# Side-chain replacements in a nanobody against TerB

A largely helical surface that mixes greasy side chains with charged ones poses a double problem: a binder has to cover the hydrocarbon closely without stranding polar groups or crowding like charges. The target here was the tellurite resistance protein TerB from Enhygromyxa salina, possibly a single domain of it.

Target sequence: MAERDRILASLRVWVATAWADGTIADPERAALRRLIGYAQISEAEKAEAQTWLDSPINLEVGDLHELSLVRRQFIYRVAAALTRVDDNVDSAERALLDKLRAALDVDPGEAAEPDPE

Starting nanobody (VHH): QVQLVESGGGLVQAEGSLRLSCLVSGDLFGFYELGWYRQAPGKQREFVARIIAGRYIQYADSVRGRFTISKDNSKKTLYLQMGSLQPEDTAVYYCRLFPFDDYWGQGTQVTVSS

Modelled complex:
Amino acid sequence: MAERDRILASLRVWVATAWADGTIADPERAALRRLIGYAQISEAEKAEAQTWLDSPINLEVGDLHELSLVRRQFIYRVAAALTRVDDNVDSAERALLDKLRAALDVDPGEAAEPDPE
Amino acid sequence: QVQLVESGGGLVQAEGSLRLSCLVSGDLFGFYELGWYRQAPGKQREFVARIIAGRYIQYADSVRGRFTISKDNSKKTLYLQMGSLQPEDTAVYYCRLFPFDDYWGQGTQVTVSS
């Protein structure tokens, strides 16, 4: 899998996680726009990923098994951090994180907390 | 390619402070997980602290409350502010950029004397 494809797979997972309850809260949306902007992908690919923020997308897990353990842990840590951006994690978000953790085959204790301002 | 250059290590007395720096090359600084690891003589390398996606911070229990990880995007530099240093903190400290296959910096020695 090419590095660009790994980056795009990661971004899709994070956007799908943010859509877990059918909406993206404003703080999550801002965080996702920043993550897309930092990504080492083409401008066309960034523009495509930004459109994922406009309507719900489903979690796609089929290619995740190809990723190294370290990248799978990274994907999960960011997903978990995004669900805590507004300090409110609902049951739909928790359920999706559990499905994601299982699909990534990673330890549940790898979540990160936002840096206080 | 990715380059990581650590600096700021040295000899310090117990209860002292040091600030480590890691300069990260290129445009990779903002997206990736950045972290610090350390390896004492005869021990396995262990996690110290990380910043995920430029914002989300995690610490090893052994350093929580004494160490602070931060970054400066304009300087593309990751920092580790180490306070209340103890002899058991003596180690080579490594900067790590993730995702990778796998490049660590060369390390900077921190020695805490009693």

All structures and binding effects below were computed and would need confirming by experiment. Numbering is sequential along each chain and follows no antibody scheme. Each step was made on, and compared with, the best design so far, called the reference.

## Step 1: R50N and Q58S

The binder was modified in CDR2 through R50N and Q58S, and its predicted affinity fell. Both replacements shortened polar side chains, and the first removed a positive charge. Neither this variant nor the start settled into a reliable pose, so contacts could not explain the drop. The start remained the reference.

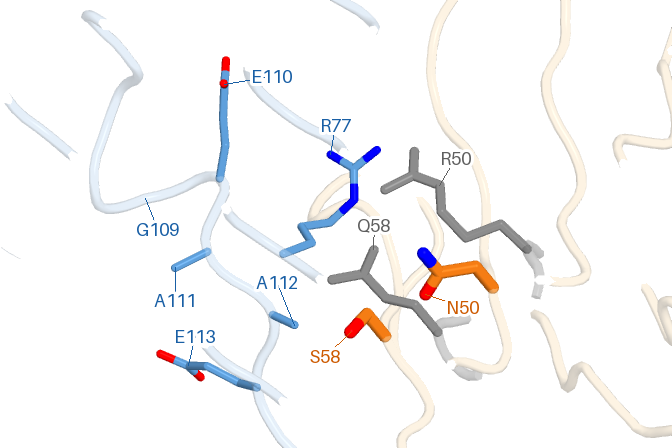
R50N and Q58S near target Arg77 and Glu113, with old side chains in gray, new ones in orange and target residues in blue. The close-ups each come from a single predicted structure, whose polar contacts are dashed; the discussion ignores those that don't recur across predictions.

## Step 2: E33W

For the E33W variant, the computed strength of binding shrank. A CDR1 carboxylate had become a bulky indole, which offers more hydrophobic surface but cannot form a salt bridge. The placement stayed uncertain, and the binder kept Glu33.

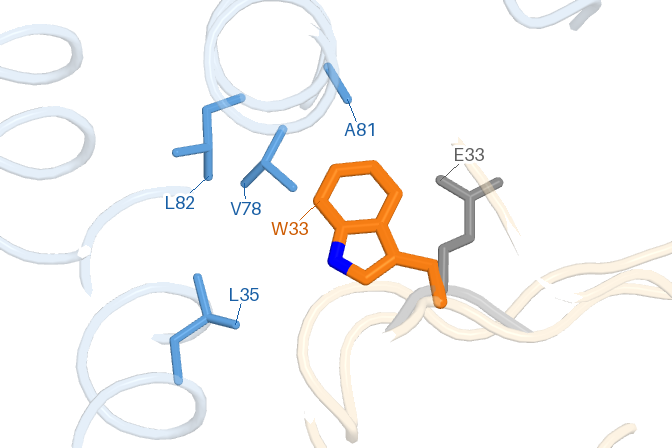
E33W near target Leu35, Val78, Ala81 and Leu82, with the old binder laid onto the new pose.

## Step 3: E33A and R55K

The calculations indicated that E33A with R55K disfavored complex formation, and both were dropped. The CDR2 replacement preserved a positive charge, while the CDR1 replacement removed the acid again. Losing Glu33 may have mattered in both this step and the previous one, though the second replacement and the unresolved pose left that open.

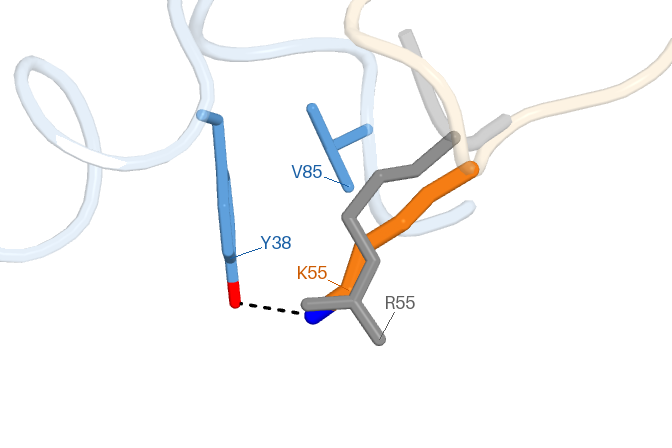
R55K near target Tyr38 and Val85, with the old binder laid onto the new pose.

## Step 4: I52L and R96K

With I52L in CDR2 and R96K in CDR3, predicted affinity went down. These conservative replacements moved a branch point and exchanged a guanidinium for an amine. No dependable pose showed whether either difference mattered, and neither was kept.

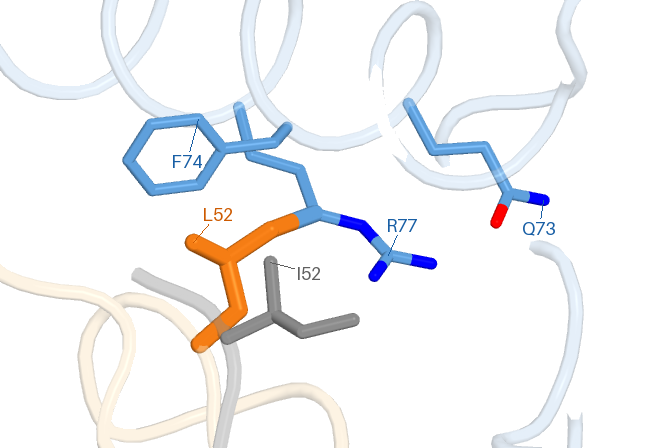
I52L near target Gln73, Phe74 and Arg77, with the old binder laid onto the new pose.

## Step 5: F98Y

For the F98Y variant, modelled binding persisted at about the same strength. Adding a hydroxyl to this CDR3 ring left the binder's position as uncertain as before, and the reference stayed unchanged.

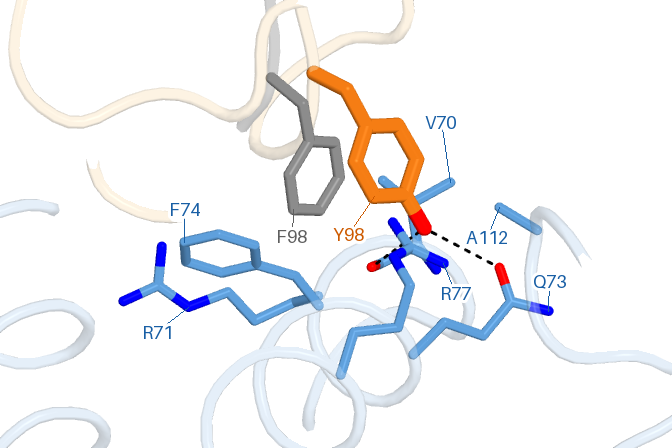
F98Y near target Val70, Arg71, Phe74 and Arg77.

## Step 6: R50W and Y56L

The calculations indicated that R50W with Y56L worked against complex formation. CDR2 lost a charge and a hydroxyl, but the greasier loop found no well-defined placement. Both variants lacking binder Arg50 had now fared worse, although each carried another replacement. This pair was discarded.

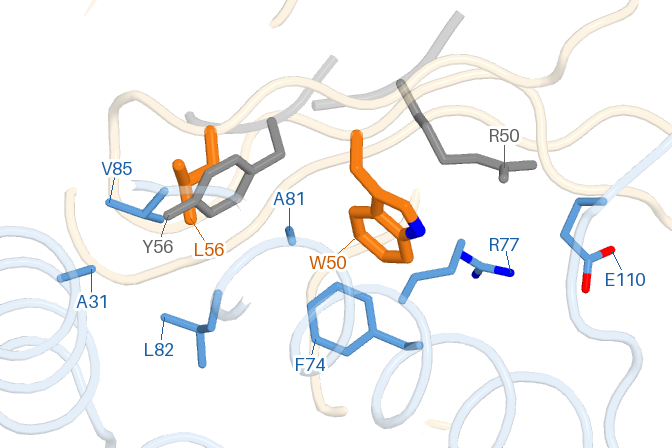
R50W and Y56L near target Phe74, Arg77, Ala81 and Leu82.

## Step 7: Y56S

The binder was modified through Y56S alone, and its expected affinity declined. Serine retained a hydroxyl but gave up the ring. Together with the leucine variant, this suggested some value in an aromatic at this CDR2 position, though no trustworthy contacts backed that up. Tyr56 stayed.

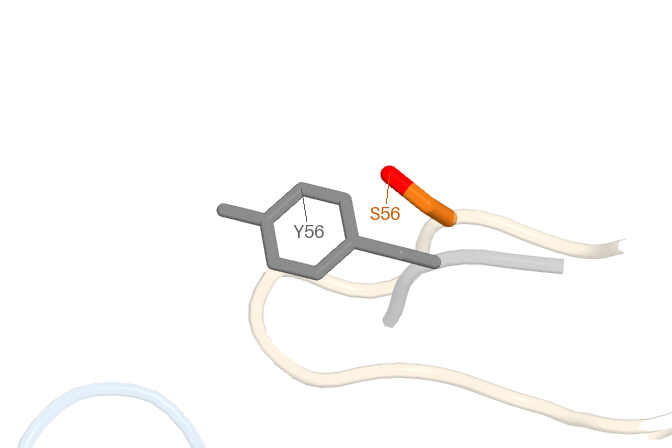
Y56S, with the old binder laid onto the new pose and no target residue close enough to be drawn.

## Step 8: G30I and I52F

For the variant with G30I and I52F, predicted binding weakened. A flexible CDR1 glycine had become a branched residue, and CDR2 had gained a ring. With the pose still undetermined, the cause was unclear, and the start remained the reference.

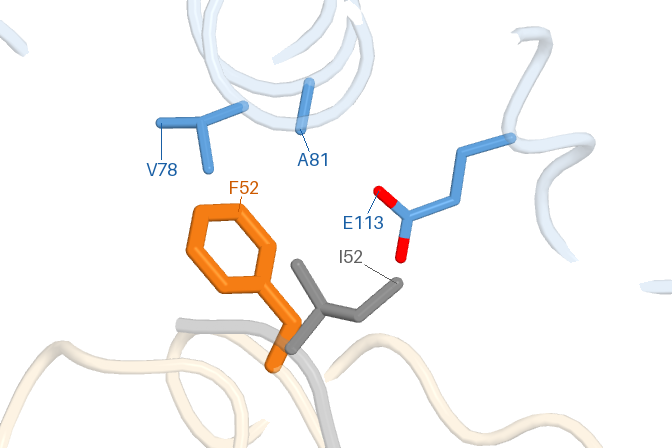
I52F near target Val78, Ala81 and Glu113, with the old binder laid onto the new pose.

## Step 9: F98L and P99D

The calculations indicated that F98L with P99D strongly favored complex formation. A credible pose appeared, in which binder Leu98 rested against target Phe74 and binder Asp99 only grazed the same ring.

Leucine may have fitted beside Phe74 more easily than phenylalanine or tyrosine, and removing proline may have let CDR3 adopt a more suitable shape. The two contributions could not be separated. This variant became the reference.

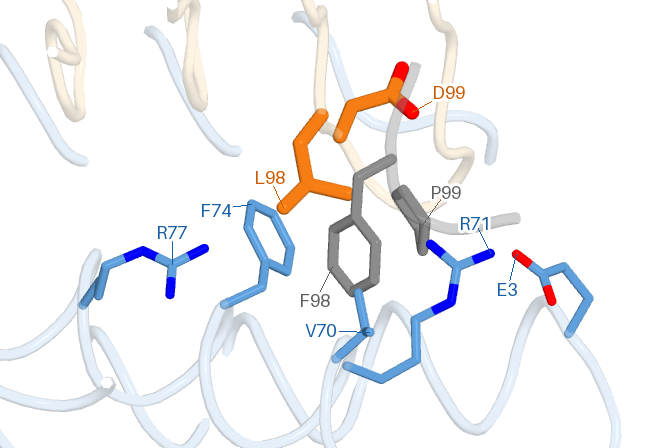
F98L and P99D near target Glu3, Val70, Arg71, Phe74 and Arg77.

## Step 10: Q58K

When the binder was modified through Q58K, its predicted affinity fell sharply. In CDR2, Gln58 had brushed target Arg77 and Ala112, whereas Lys58 lay against target Glu110.

Lysine beside glutamate looks attractive, but the pose shifted and CDR1 was disturbed. Binder Phe29 gained contact with target Tyr38 while binder Phe31 lost it. Binder Tyr32 also lost its packing against target Trp14 and its hydrogen bond to the target's Leu35 backbone. Those distant losses probably outweighed any local gain, and the reference was retained.

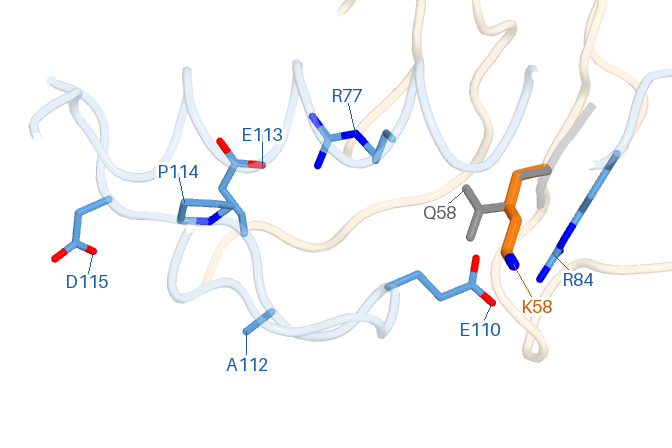
Q58K near target Arg77, Arg84, Glu110 and Ala112.

## Step 11: D99M

For the D99M variant, computed binding strength shrank. Methionine reached target Arg71 as well as Phe74, but touched both only lightly. Meanwhile, binder Phe100 lost its packing against Phe74, and binder Tyr32 lost its hydrogen bond to the target's Ala39 backbone. The longer side chain seemed to unsettle nearby contacts while adding little itself. Asp99 stayed.

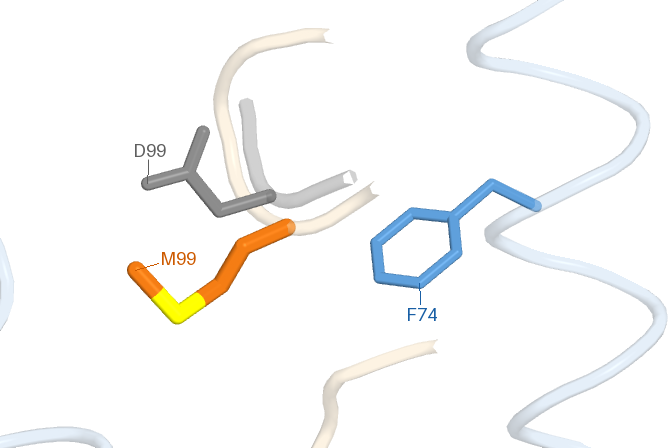
D99M beside target Phe74.

## Step 12: F31V and Q58K

The calculations indicated that F31V with Q58K favored complex formation, and the pair entered the reference. Binder Phe31 had lain against target Arg34 and Tyr38; in a shifted pose, Val31 met Leu35 and Tyr38. Binder Phe100 gained packing against target Arg71. Lys58 gave up glutamine's light contacts and found no consistent partner.

This variant differed from the much weaker one in step 10 only at position 31, so valine accounted for the predicted recovery when Lys58 was present. Its compact shape may have let CDR1 sit more snugly against the target helix. Whether lysine added anything was unknown, since F31V was never tried without it.

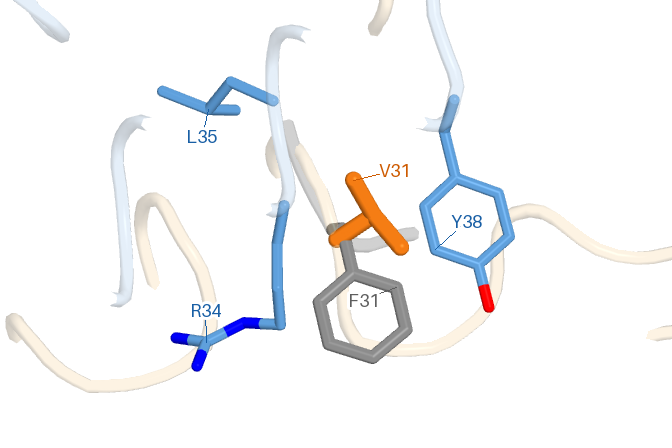
F31V near target Arg34, Leu35 and Tyr38.

## Step 13: D99S

The binder was modified through D99S, and its predicted affinity rose, making this the reference. Serine skimmed target Phe74 just as aspartate had. The change appeared elsewhere: binder Asp101 no longer sat close to target Glu3, which presumably relieved repulsion between the two acids.

Methionine had also removed the charge at position 99 and fared worse, so neutrality alone was not enough. A small, uncharged residue probably let CDR3 settle without crowding its neighbors.

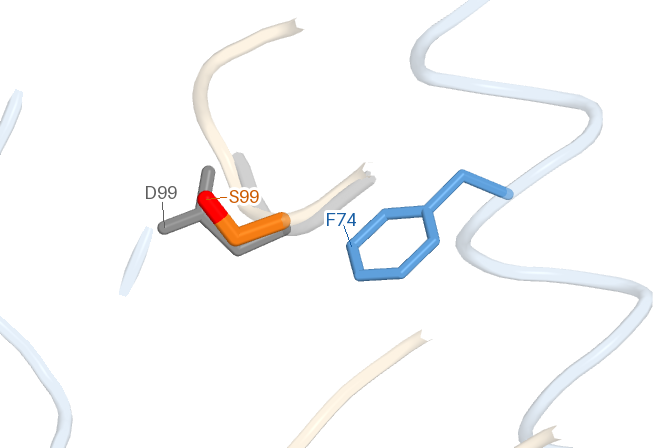
D99S beside target Phe74.

## Step 14: Y32F and Y56W

For the variant with Y32F and Y56W, modelled binding strength shrank greatly. Binder Tyr32 had packed against target Trp14, Leu35, Tyr38 and Phe74 while hydrogen bonding to the backbone of Leu35 and Ala39. Phenylalanine, lacking the hydroxyl, lost those bonds and the Trp14 contact. In CDR2, Trp56 leaned on target Ala81 as Tyr56 had.

The missing hydroxyl was the likelier cause, since it could fix the ring in place and satisfy backbone groups in a greasy pocket. A cost from tryptophan could not be excluded, and both tyrosines were kept.

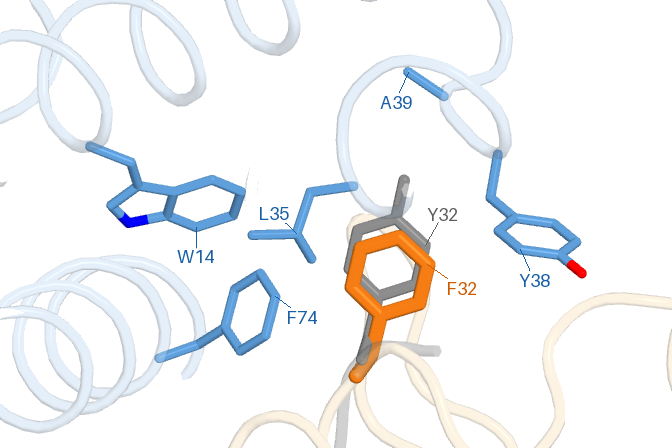
Y32F among target Trp14, Leu35, Tyr38, Ala39 and Phe74.

## Step 15: F100L

The calculations indicated that F100L strongly disfavored complex formation. From CDR3, Phe100 had spanned target Ile7, Ser10, Trp14, Arg71 and Phe74, but leucine reached only Ile7 and Trp14. Binder Tyr32 also lost its backbone hydrogen bonds, and binder Asp101 again approached target Glu3.

The broad ring apparently both filled a space between target helices and held the surrounding loops in position. Phe100 stayed.

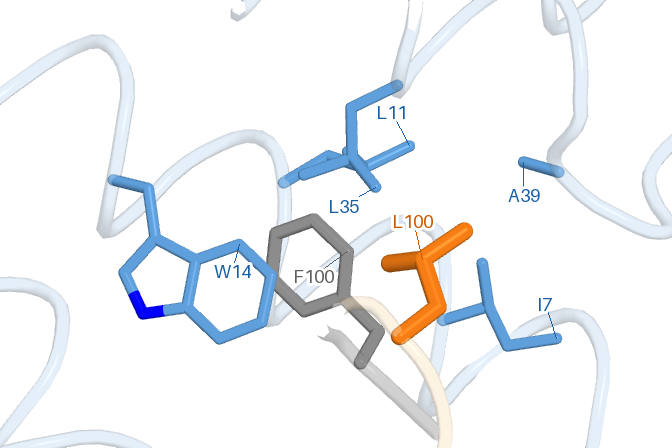
F100L near target Ile7, Leu11 and Trp14, with the old binder laid onto the new pose.

## Step 16: V31A

With the binder modified through V31A, predicted affinity dropped steeply. Val31 in the reference touched target Arg34, Leu35 and Tyr38, whereas alanine retained only Tyr38. The unfavorable approach of binder Asp101 to target Glu3 also returned.

Alongside Lys58, position 31 thus seemed to have a size optimum, with phenylalanine too bulky and alanine too small to fill the space. Valine was kept.

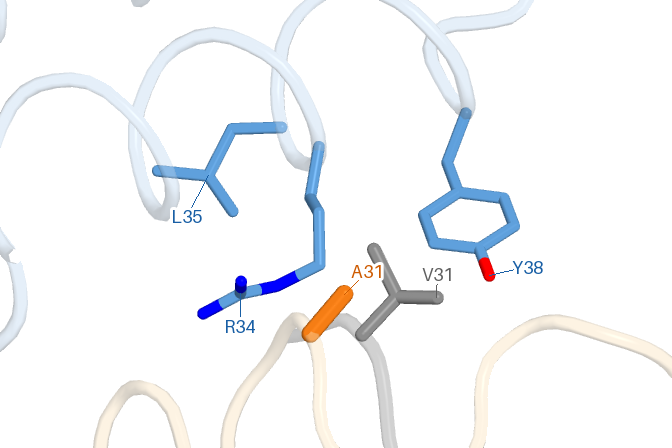
V31A near target Arg34, Leu35 and Tyr38.

## The resulting design

The best design overall was the reference from step 13, carrying F31V, Q58K, F98L and P99S relative to the start. It had a confidently modelled interface and was predicted to bind far better than the starting nanobody.

Final sequence: QVQLVESGGGLVQAEGSLRLSCLVSGDLFGVYELGWYRQAPGKQREFVARIIAGRYIKYADSVRGRFTISKDNSKKTLYLQMGSLQPEDTAVYYCRLLSFDDYWGQGTQVTVSS

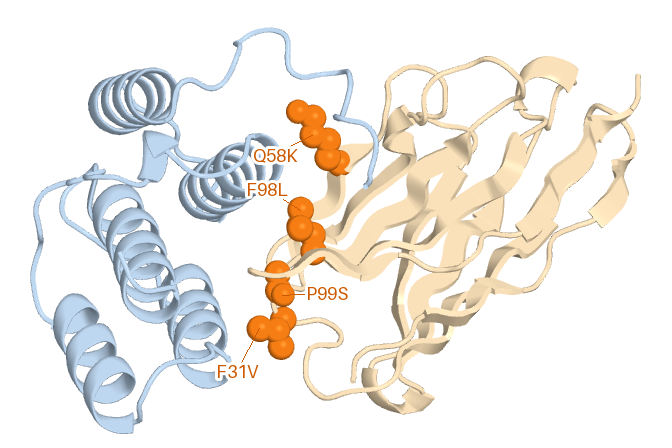
The whole final complex, with the target in pale blue, the binder in pale orange and side chains that differ from the start as orange spheres.

## What this target wants from a binder

The predictions favored two aromatic anchors sharing target Trp14 and Phe74. Binder Phe100 supplied a broad ring that leucine could not replace, and binder Tyr32 combined packing with hydrogen bonds to the target's Leu35 and Ala39 backbone. Around them, the models favored moderate aliphatic side chains, with Val31 against target Leu35 and Tyr38 and Leu98 against target Val70 and Phe74. Position 99 did best with small, neutral serine.

Other modelled contacts were less directly tested. Binder Asp27 and Leu28 covered target Tyr38, Ile52 lay on target Arg77, Val78 and Ala81, and Tyr56 also met Ala81. Binder Glu33 formed a salt bridge with target Arg77, while binder Arg50 and Arg96 paired with target Glu113, which may explain in hindsight the early losses at those positions. The framework contributed too, with Tyr37 on target Glu113 and Arg45 and Trp104 on target Pro116. Charge matching remained imperfect: binder Arg50 and Arg96 sat near target Arg77, and binder Lys58 near target Arg84.

The predictions argued against shrinking Phe100 or Val31, putting a long side chain at position 99, or pairing Lys58 with Phe31. They also suggested preserving the Tyr32 hydroxyl and keeping binder Asp101 away from target Glu3.